Biochemist: A lone cysteine sits among leucines at this site on a PD(D/E)XK endonuclease domain-containing protein from Terriglobia.

The target reads: MRKDPAPRPNRTRRARPKSSPGKPSPSRTNRDTPAQRPPKSEKTARDYELTTKRRGELSELAFVYKAASLGFHVAKPYGDSERYDFILDAGHRLWRIQVKSTTTLLCGLYRINAHRRTNNGAVPYQPGEIDFLIAHIIPENAWFILPIALIQDRTSVLLAPRRHPRGPGLFGTYREAWHLLRNP

The starting minibinder reads: MRRKSVWVGAVDGELVMNINEGPEPAKRRPTDEPSVLLTDSEEAERFLRFAETATPEEALEEVRRLLRERR

Modelled complex:
């Protein structure tokens, strides 16, 4: 386990999780990671860095792979100023797609942030900005295909886990509903 | 520093939350079922910490408790 040979200080700060796009992370306790303990703590610190940034990146890659495997073509807009992550070509129409991912449960439901951040706080995505919010439930490797009008007044969306005791939830019919991208 | 707020309630029998960080309060949704808007940041944070391990039933009961306290 050793991408970082010298625990510090090499005069240079270690690359900490910088401002992650999306939301602030709570500060971690023990800093210096690897030595603090046991291999467990070292792995945990590295996992924290990977989960804050890498999960988002991995979910976007997983989306591109999944969409391609289903016959869609996906383009990434040049730059990073657009309010959507991808343009998805479904043949009959191009869709503006925002991808969000989660591992977080609130009240036994997976929480997805359905907002963009502004100087005034979190603002829900609106139909003029994107067409679909596509949610990746990382622990299940499952996808919800959410037309934005369905969720336009929400800054958070709560999605039922597979086999949730209370049933499929408000959005259950949108689980793996890739067909909506061809027949909305 | 931006304030945090949470709206939480039931819509069609399912738990729904809106969470906002900013000067505007979290948006309410229309519902005839119990719901509450928490605009105090400490109260909102406490609810969200509670929600990390609560069931939907426990969360809705907490909503009813908060409504009783506001009378």
């Amino acid at each position: 386990m050793r991408k970082d040979p010298a625990p510090r200080p090499n005069r240079t700060r270690r690359a900490r999780p910088k401002s992650s796009p999306g939301k602030p992370s709570p500060s971690r306790t023990n800093r210096d990671t690897p030595a603090q303990r046991p291999p467990k703590s070292e792995k945990t610190a590295r996992d924290y860095e990977l989960t804050t940034k890498r999960r988002g990146e991995l979910s976007e890659l997983a989306f591109v792979y999944k969409a391609a495997s289903l016959g869609f073509h996906v383009a990434k807009p040049y730059g990073d100023s657009e309010r959507y992550d991808f343009i998805l070509d479904a043949g009959h129409r191009l869709w503006r797609i925002q991808v969000k991912s989660t591992t977080t449960l609130l009240c036994g439901l997976y929480r997805i942030n359905a907002h963009r951040r502004t100087n005034n706080g979190a603002v829900p995505y609106q139909p003029g900005e994107i067409d679909f919010l596509i949610a990746h439930i990382i622990p299940e490797n499952a996808w919800f295909i959410l037309p934005i009008a369905l969720i336009q007044d929400r800054t958070s969306v709560l999605l039922a886990p597979r086999r949730h005791p209370r049933g499929p939830g408000l959005f259950g019919t949108y689980r793996e509903a890739w067909h909506l991208l061809r027949n909305p | 520093m931006r304030r945090k707020s949470v709206w939480v309630g039931a819509v069609d029998g399912e738990l729904v939350m809106n969470i906002n960080e900013g000067p505007e309060p979290a948006k309410r949704r229309p519902t005839d079922e119990p719901s509450v808007l928490l605009t105090d940041s400490e109260e909102a944070e406490r609810f969200l910490r509670f929600a990390e391990t609560a069931t939907p039933e426990e969360a809705l009961e907490e909503v009813r408790r908060l409504l009783r306290e506001r009378r």

What holds them together?

Structural biologist: Every structure and binding verdict here comes from computation rather than experiment. The binder has 71 residues, so numbers above 100 belong to the target. Its second strand lies against Leu106, Cys107 and Leu158 and hydrogen-bonds to Thr155, while its glutamates pair with Arg117 and Arg166.

Biochemist: Suppose p.Val16Tyr/p.Pro56Glu were present. Would binding be poorer than in the starting design?

Structural biologist: Yes, far poorer by prediction, with no reliable placement. Val16 only grazed the target, while Pro56 rested against Cys107 and Arg166. Either added bulk or the lost proline could be responsible.

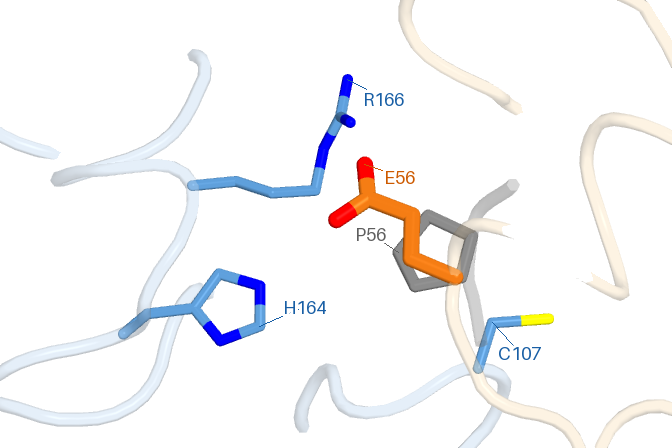
Binder p.Pro56Glu overlaid on the earlier pose near Cys107 and Arg166, with the old side chain gray, the new orange and target residues blue. In every panel, a dashed line is a polar contact in that particular model; some don't hold up in repeat predictions, and the text doesn't count them.

Biochemist: Is p.Asn18Leu/p.Thr55Ile harmful or helpful?

Structural biologist: Very harmful, the prediction says, and the docking becomes uncertain. Asn18 hydrogen-bonded to the backbone of Asp153 and Thr155, which a leucine side chain cannot do. Thr55 only brushed Cys107, but its share is unknown.

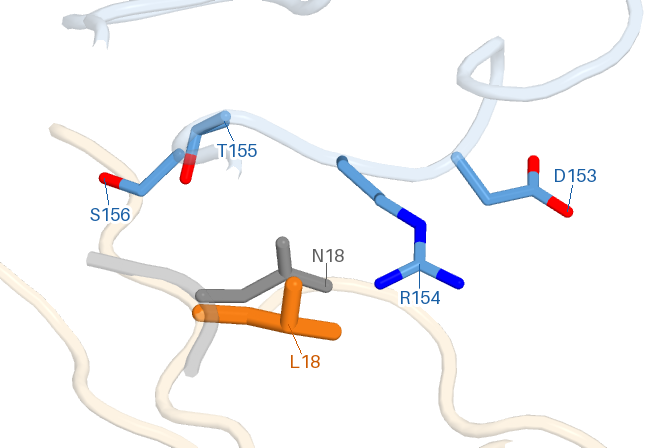
Binder p.Asn18Leu overlaid on the earlier pose near Asp153 and Thr155.

Biochemist: True or false: p.Glu21Thr changes binding very little.

Structural biologist: False; predicted binding deteriorates, and no dependable pose emerges. Glu21 formed a salt bridge with Arg117 and a backbone hydrogen bond with Ala122. Short, neutral threonine presumably cannot replace the charge pairing.

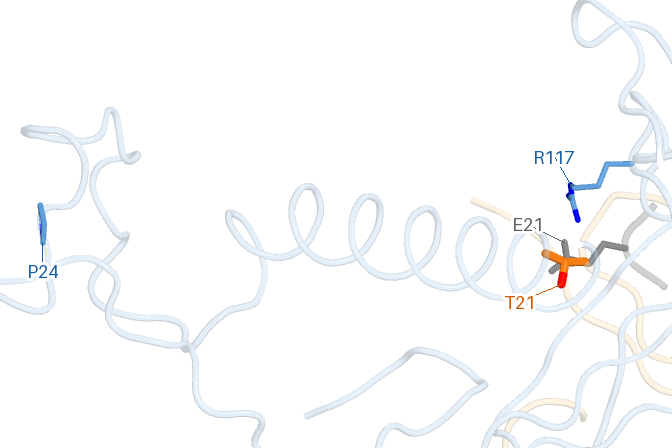
Binder p.Glu21Thr with the target's Pro24 and Arg117.

Biochemist: Would p.Asn18Asp/p.Pro23Glu/p.Lys27Pro make a poorer binder?

Structural biologist: No, a better one in the model, and it becomes the current lead. The binder shifts, and Asp18 lies against Arg154, hydrogen-bonding to Thr155 and Ser156. Glu23 trades packing on Asn120 for a backbone hydrogen bond, and Pro27 rests on Thr155, where lysine had skimmed Asp153. More negative charge plausibly suits this arginine-rich surface, though no mutation is isolated.

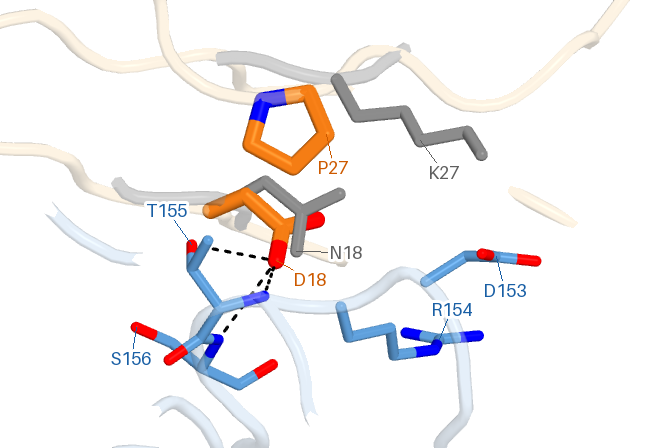
Binder p.Asn18Asp/p.Lys27Pro near Asp153, Arg154, Thr155 and Ser156.

Biochemist: Does p.Trp7Phe/p.Arg29Leu harm or help?

Structural biologist: It is predicted to help, and both mutations are kept. Leu29 retains the contact with Arg154 without placing one positive charge beside another, which may be the benefit. Neither residue at position 7 steadily touches the target, though an indirect effect is possible.

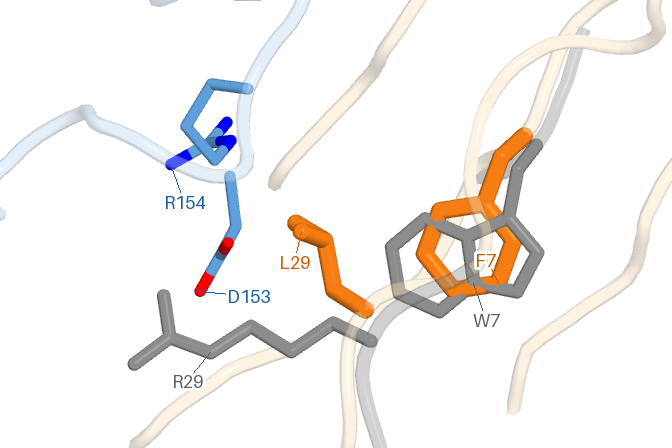
Binder p.Trp7Phe/p.Arg29Leu with Asp153 and Arg154.

Biochemist: True or false: p.Met17Gln/p.Asp18Lys/p.Leu48Arg makes little difference against the current lead.

Structural biologist: False; computed binding deteriorates sharply, leaving no trustworthy pose. Met17 covered Leu158, Asp18 paired with Arg154, and Leu48 grazed Leu106. Reversing that charge and making the hydrophobic contacts polar could both hurt.

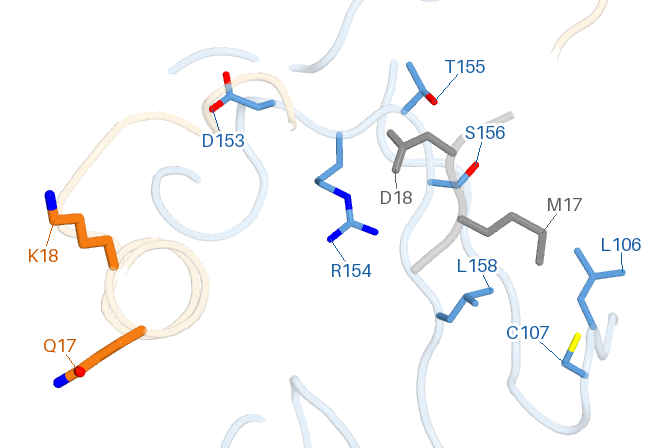
Binder p.Met17Gln/p.Asp18Lys overlaid on the earlier pose near Arg154 and Leu158.

Biochemist: Suppose we had p.Ser5Thr. Poorer binding?

Structural biologist: Yes, poorer as modelled. Neither residue holds a target contact, and distant Pro56 loses its packing on Arg166. The contacts don't explain why.

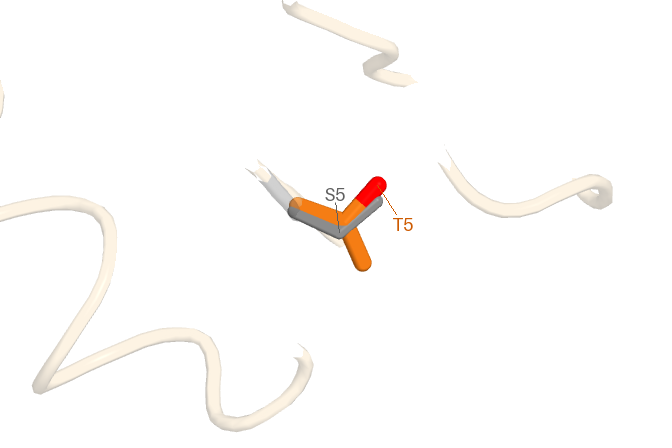
Binder p.Ser5Thr, with no target residue close enough to draw.

Biochemist: Is p.Val16Thr/p.Glu57Asn harmful or helpful?

Structural biologist: Neither, going by the prediction, so the current lead stays. Thr16 hydrogen-bonds to Arg154, which valine only brushed, and Val11 gains contact with Leu170. Asn57 has a hydrogen bond to Arg166 in place of a salt bridge. Gains and losses may cancel.

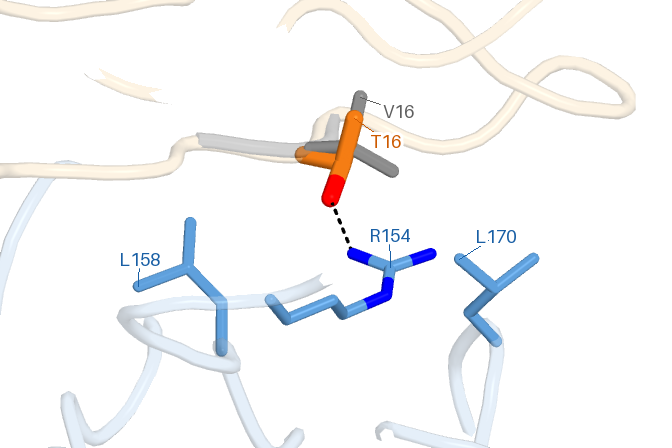
Binder p.Val16Thr near Arg154, Leu158 and Leu170.

Biochemist: True or false: p.Arg28Pro hardly changes binding.

Structural biologist: False; predicted binding improves, making this the current lead. Arg28 had no lasting contact, and proline merely grazes Arg154. Elsewhere Val11 meets Leu170 and Glu14 hydrogen-bonds to His164, although Pro56 leaves Arg166. A stiffer, less positive loop may seat the binder better.

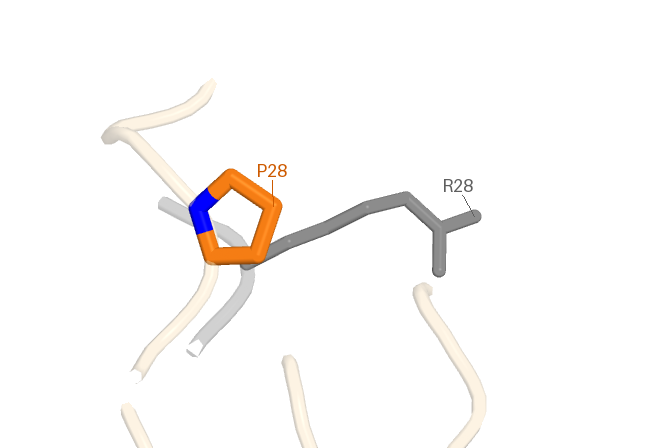
Binder p.Arg28Pro, with no target residue within drawing range.

Biochemist: Would binding be poorer with p.Asn20Leu/p.Leu48Glu?

Structural biologist: Yes, much poorer in the model. Asn20's hydrogen bonds to Thr155 give way to leucine resting on Ala122, while position 48 stays peripheral. The binder shifts, and Glu14 leaves His164 for Gly169 and Leu170. Lost polar anchoring is one possible cause.

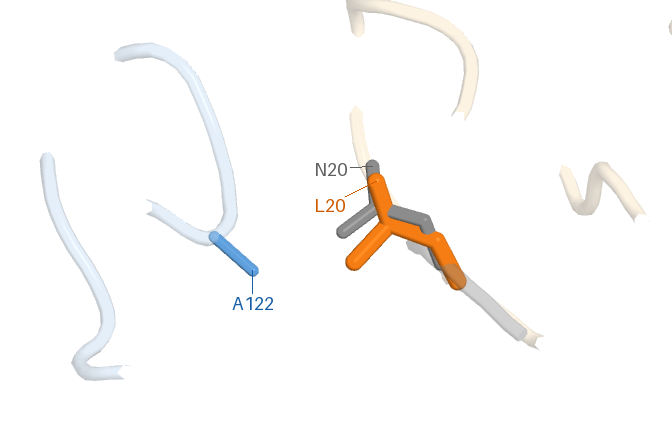
Binder p.Asn20Leu beside Ala122.

Biochemist: Harmful or helpful: p.Leu15Phe/p.Val16Phe/p.Asp18Gly?

Structural biologist: Strongly harmful, as computed. Phe15 keeps leucine's partners, Cys107 and Leu109, and Phe16 extends beyond Leu170 to Arg154 and Phe171. But Gly18 cannot form the Arg154 salt bridge, and Glu14 loses His164 and Arg166. Extra aromatic contact apparently fails to compensate.

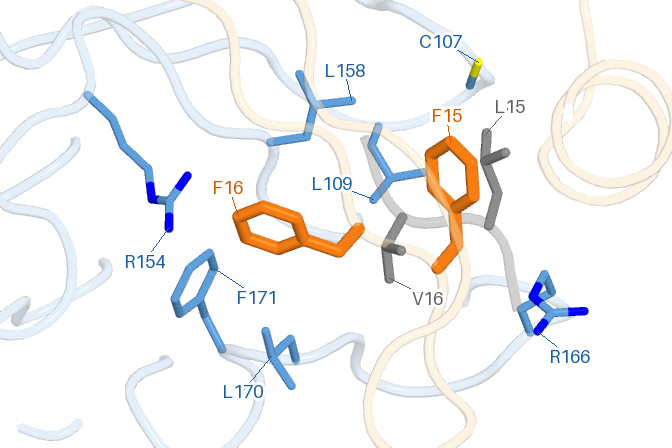
Binder p.Leu15Phe/p.Val16Phe near Cys107, Leu109, Leu170 and Phe171.

Biochemist: True or false: p.Pro27Glu/p.Pro56Ala leaves binding much the same.

Structural biologist: False; modelled binding deteriorates. Position 27 loses its backbone hydrogen bond to Arg154, and Ala56 only skims the surface where proline fitted against Cys107 and Gly108. Glu14 again leaves His164. Either proline may help hold the local shape.

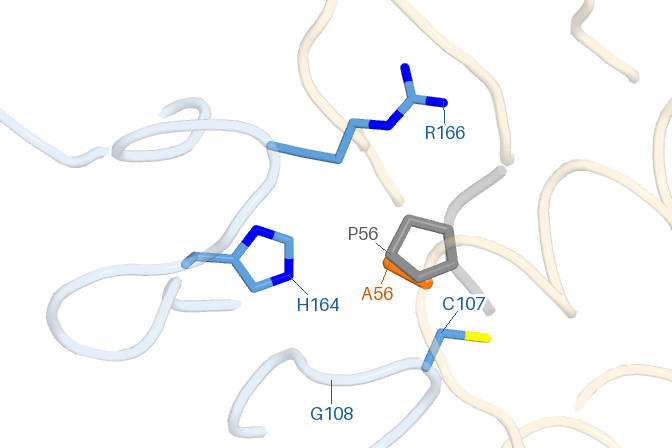
Binder p.Pro56Ala near Cys107, Gly108, His164 and Arg166.

Biochemist: Suppose p.Leu15Asn/p.Pro27Ala were present. Would binding suffer?

Structural biologist: Yes, severely by prediction, with no convincing placement. Polar asparagine seems ill suited to replace leucine against Cys107 and Leu109, and alanine may loosen the loop that bonded to Arg154.

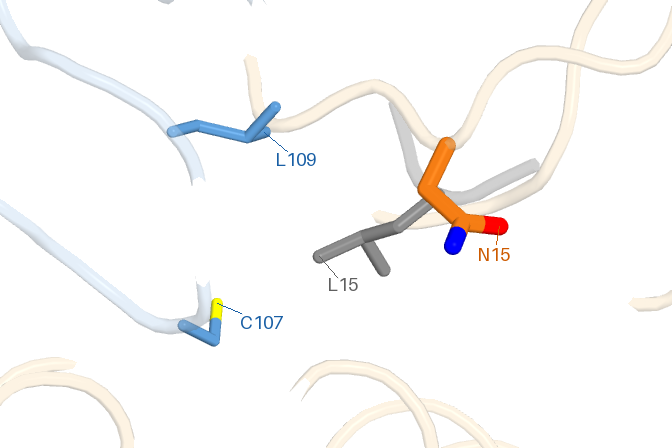
Binder p.Leu15Asn overlaid on the earlier pose near Cys107 and Leu109.

Biochemist: Is p.Leu29Arg/p.Ala51Phe/p.Glu52Lys harmful or helpful?

Structural biologist: Very harmful in the model, which cannot place it confidently. Leu29 had settled on Leu170, and arginine restores positive charge near Arg154. Ala51 sat against Leu106 and Cys107, bonded to the cysteine's backbone, so phenylalanine may not fit. Glu52 only grazed Leu105 and Leu106.

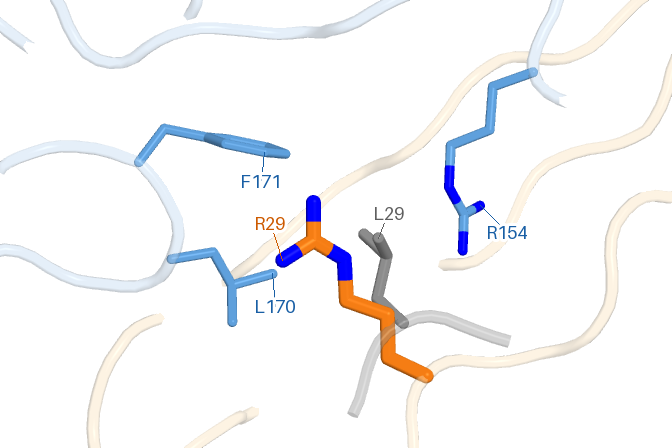
Binder p.Leu29Arg overlaid on the earlier pose near Arg154, Leu170 and Phe171.

Biochemist: True or false: p.Glu14Arg/p.Ala26Glu has little effect.

Structural biologist: False; predicted binding falls steeply. Glu14 engaged His164 and Arg166, whereas arginine rests on Gly169, perhaps repelled by Arg166. Glu26 only brushes Arg154, where alanine sat snugly, and Val11 and Val16 lose Leu170.

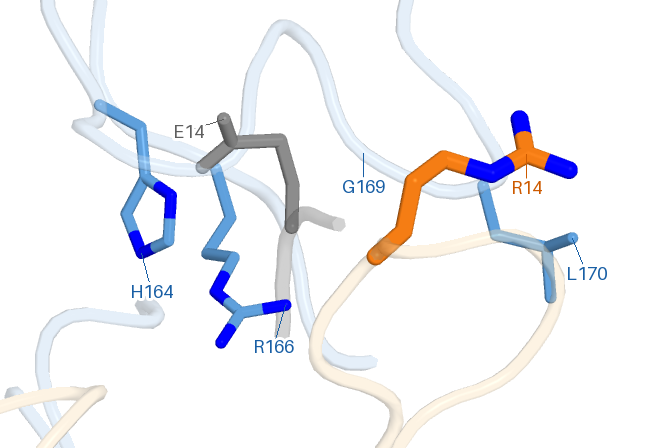
Binder p.Glu14Arg near His164, Arg166, Gly169 and Leu170.

Biochemist: Would p.Ser5Thr/p.Val11Leu give a poorer binder?

Structural biologist: No, a better one by prediction, and it becomes the current lead. Leu11 covers Gly169 as well as Leu170, and Glu21 gains a salt bridge with Arg111, though Asp18 loses packing on Arg154. Thr5 still has no steady contact and scored worse alone in an earlier design, so leucine is the likelier contributor, but it is never tested separately.

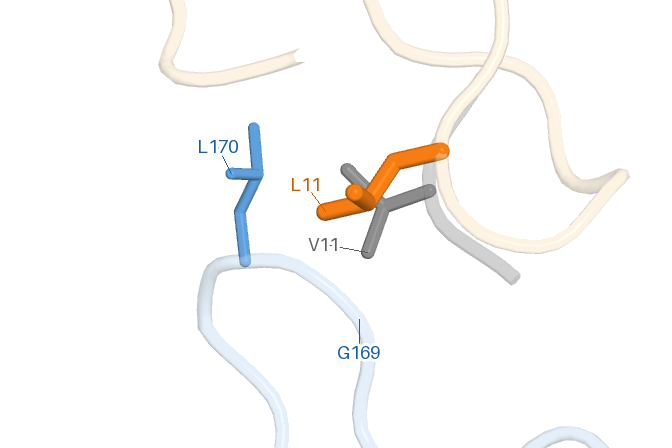
Binder p.Val11Leu near Gly169 and Leu170.

Biochemist: Does p.Leu15Phe/p.Asn20Glu/p.Glu21Ser harm or help?

Structural biologist: It does great harm in the prediction, and no reliable pose remains. Serine cannot reproduce Glu21's salt bridges with Arg111 and Arg117. Phenylalanine might also crowd Cys107 and Leu109, while Asn20 had only brushed Thr155.

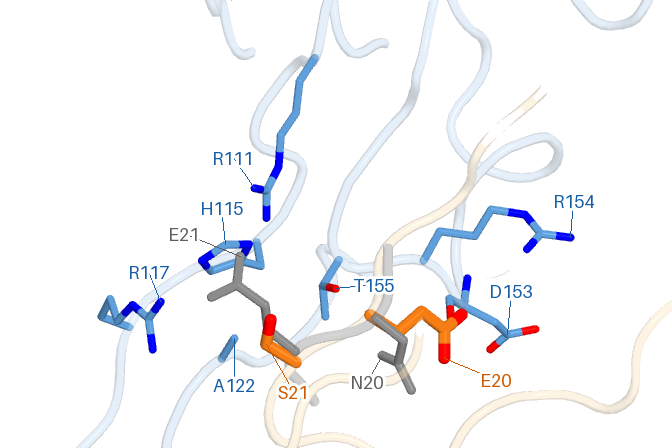
Binder p.Asn20Glu/p.Glu21Ser overlaid on the earlier pose near Arg111, Arg117 and Thr155.

Biochemist: Which design is best overall?

Structural biologist: The one carrying p.Ser5Thr/p.Trp7Phe/p.Val11Leu/p.Asn18Asp/p.Pro23Glu/p.Lys27Pro/p.Arg28Pro/p.Arg29Leu. It is predicted to bind far better than the start, with a confidently modelled interface.

Its sequence is: MRRKTVFVGALDGELVMDINEGEEPAPPLPTDEPSVLLTDSEEAERFLRFAETATPEEALEEVRRLLRERR

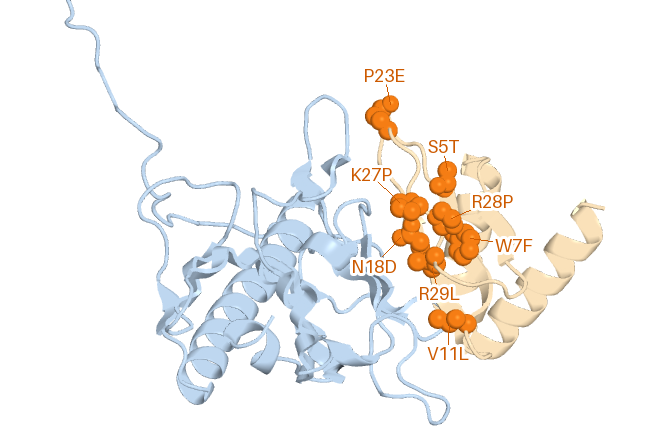
The final complex, with the target pale blue, the binder pale orange and side chains that differ from the start as orange spheres.

Biochemist: So what does this target want?

Structural biologist: The predictions favor a strand combining hydrophobic and acidic side chains. Leu15, Met17 and Ile19 cover the surface around Cys107, Leu109 and Leu158, with Ile19's backbone bonded to Thr155 and Ser156. Glu14 meets His164, Asp18 pairs with Arg154, and Glu21 with Arg111 and Arg117.

Around that strand, they favor aliphatic Leu11, Val16 and Leu29 against Leu170, prolines at 27 and 28 with their backbone bonded to Arg154, and compact Ala51 and Pro56 beside Cys107. They argue against positive charge at 14, 18 or 29, losing the acid at 21, a polar residue at 15, and aromatic bulk at 15, 16 or 51, although most of those warnings come from mutants with several mutations.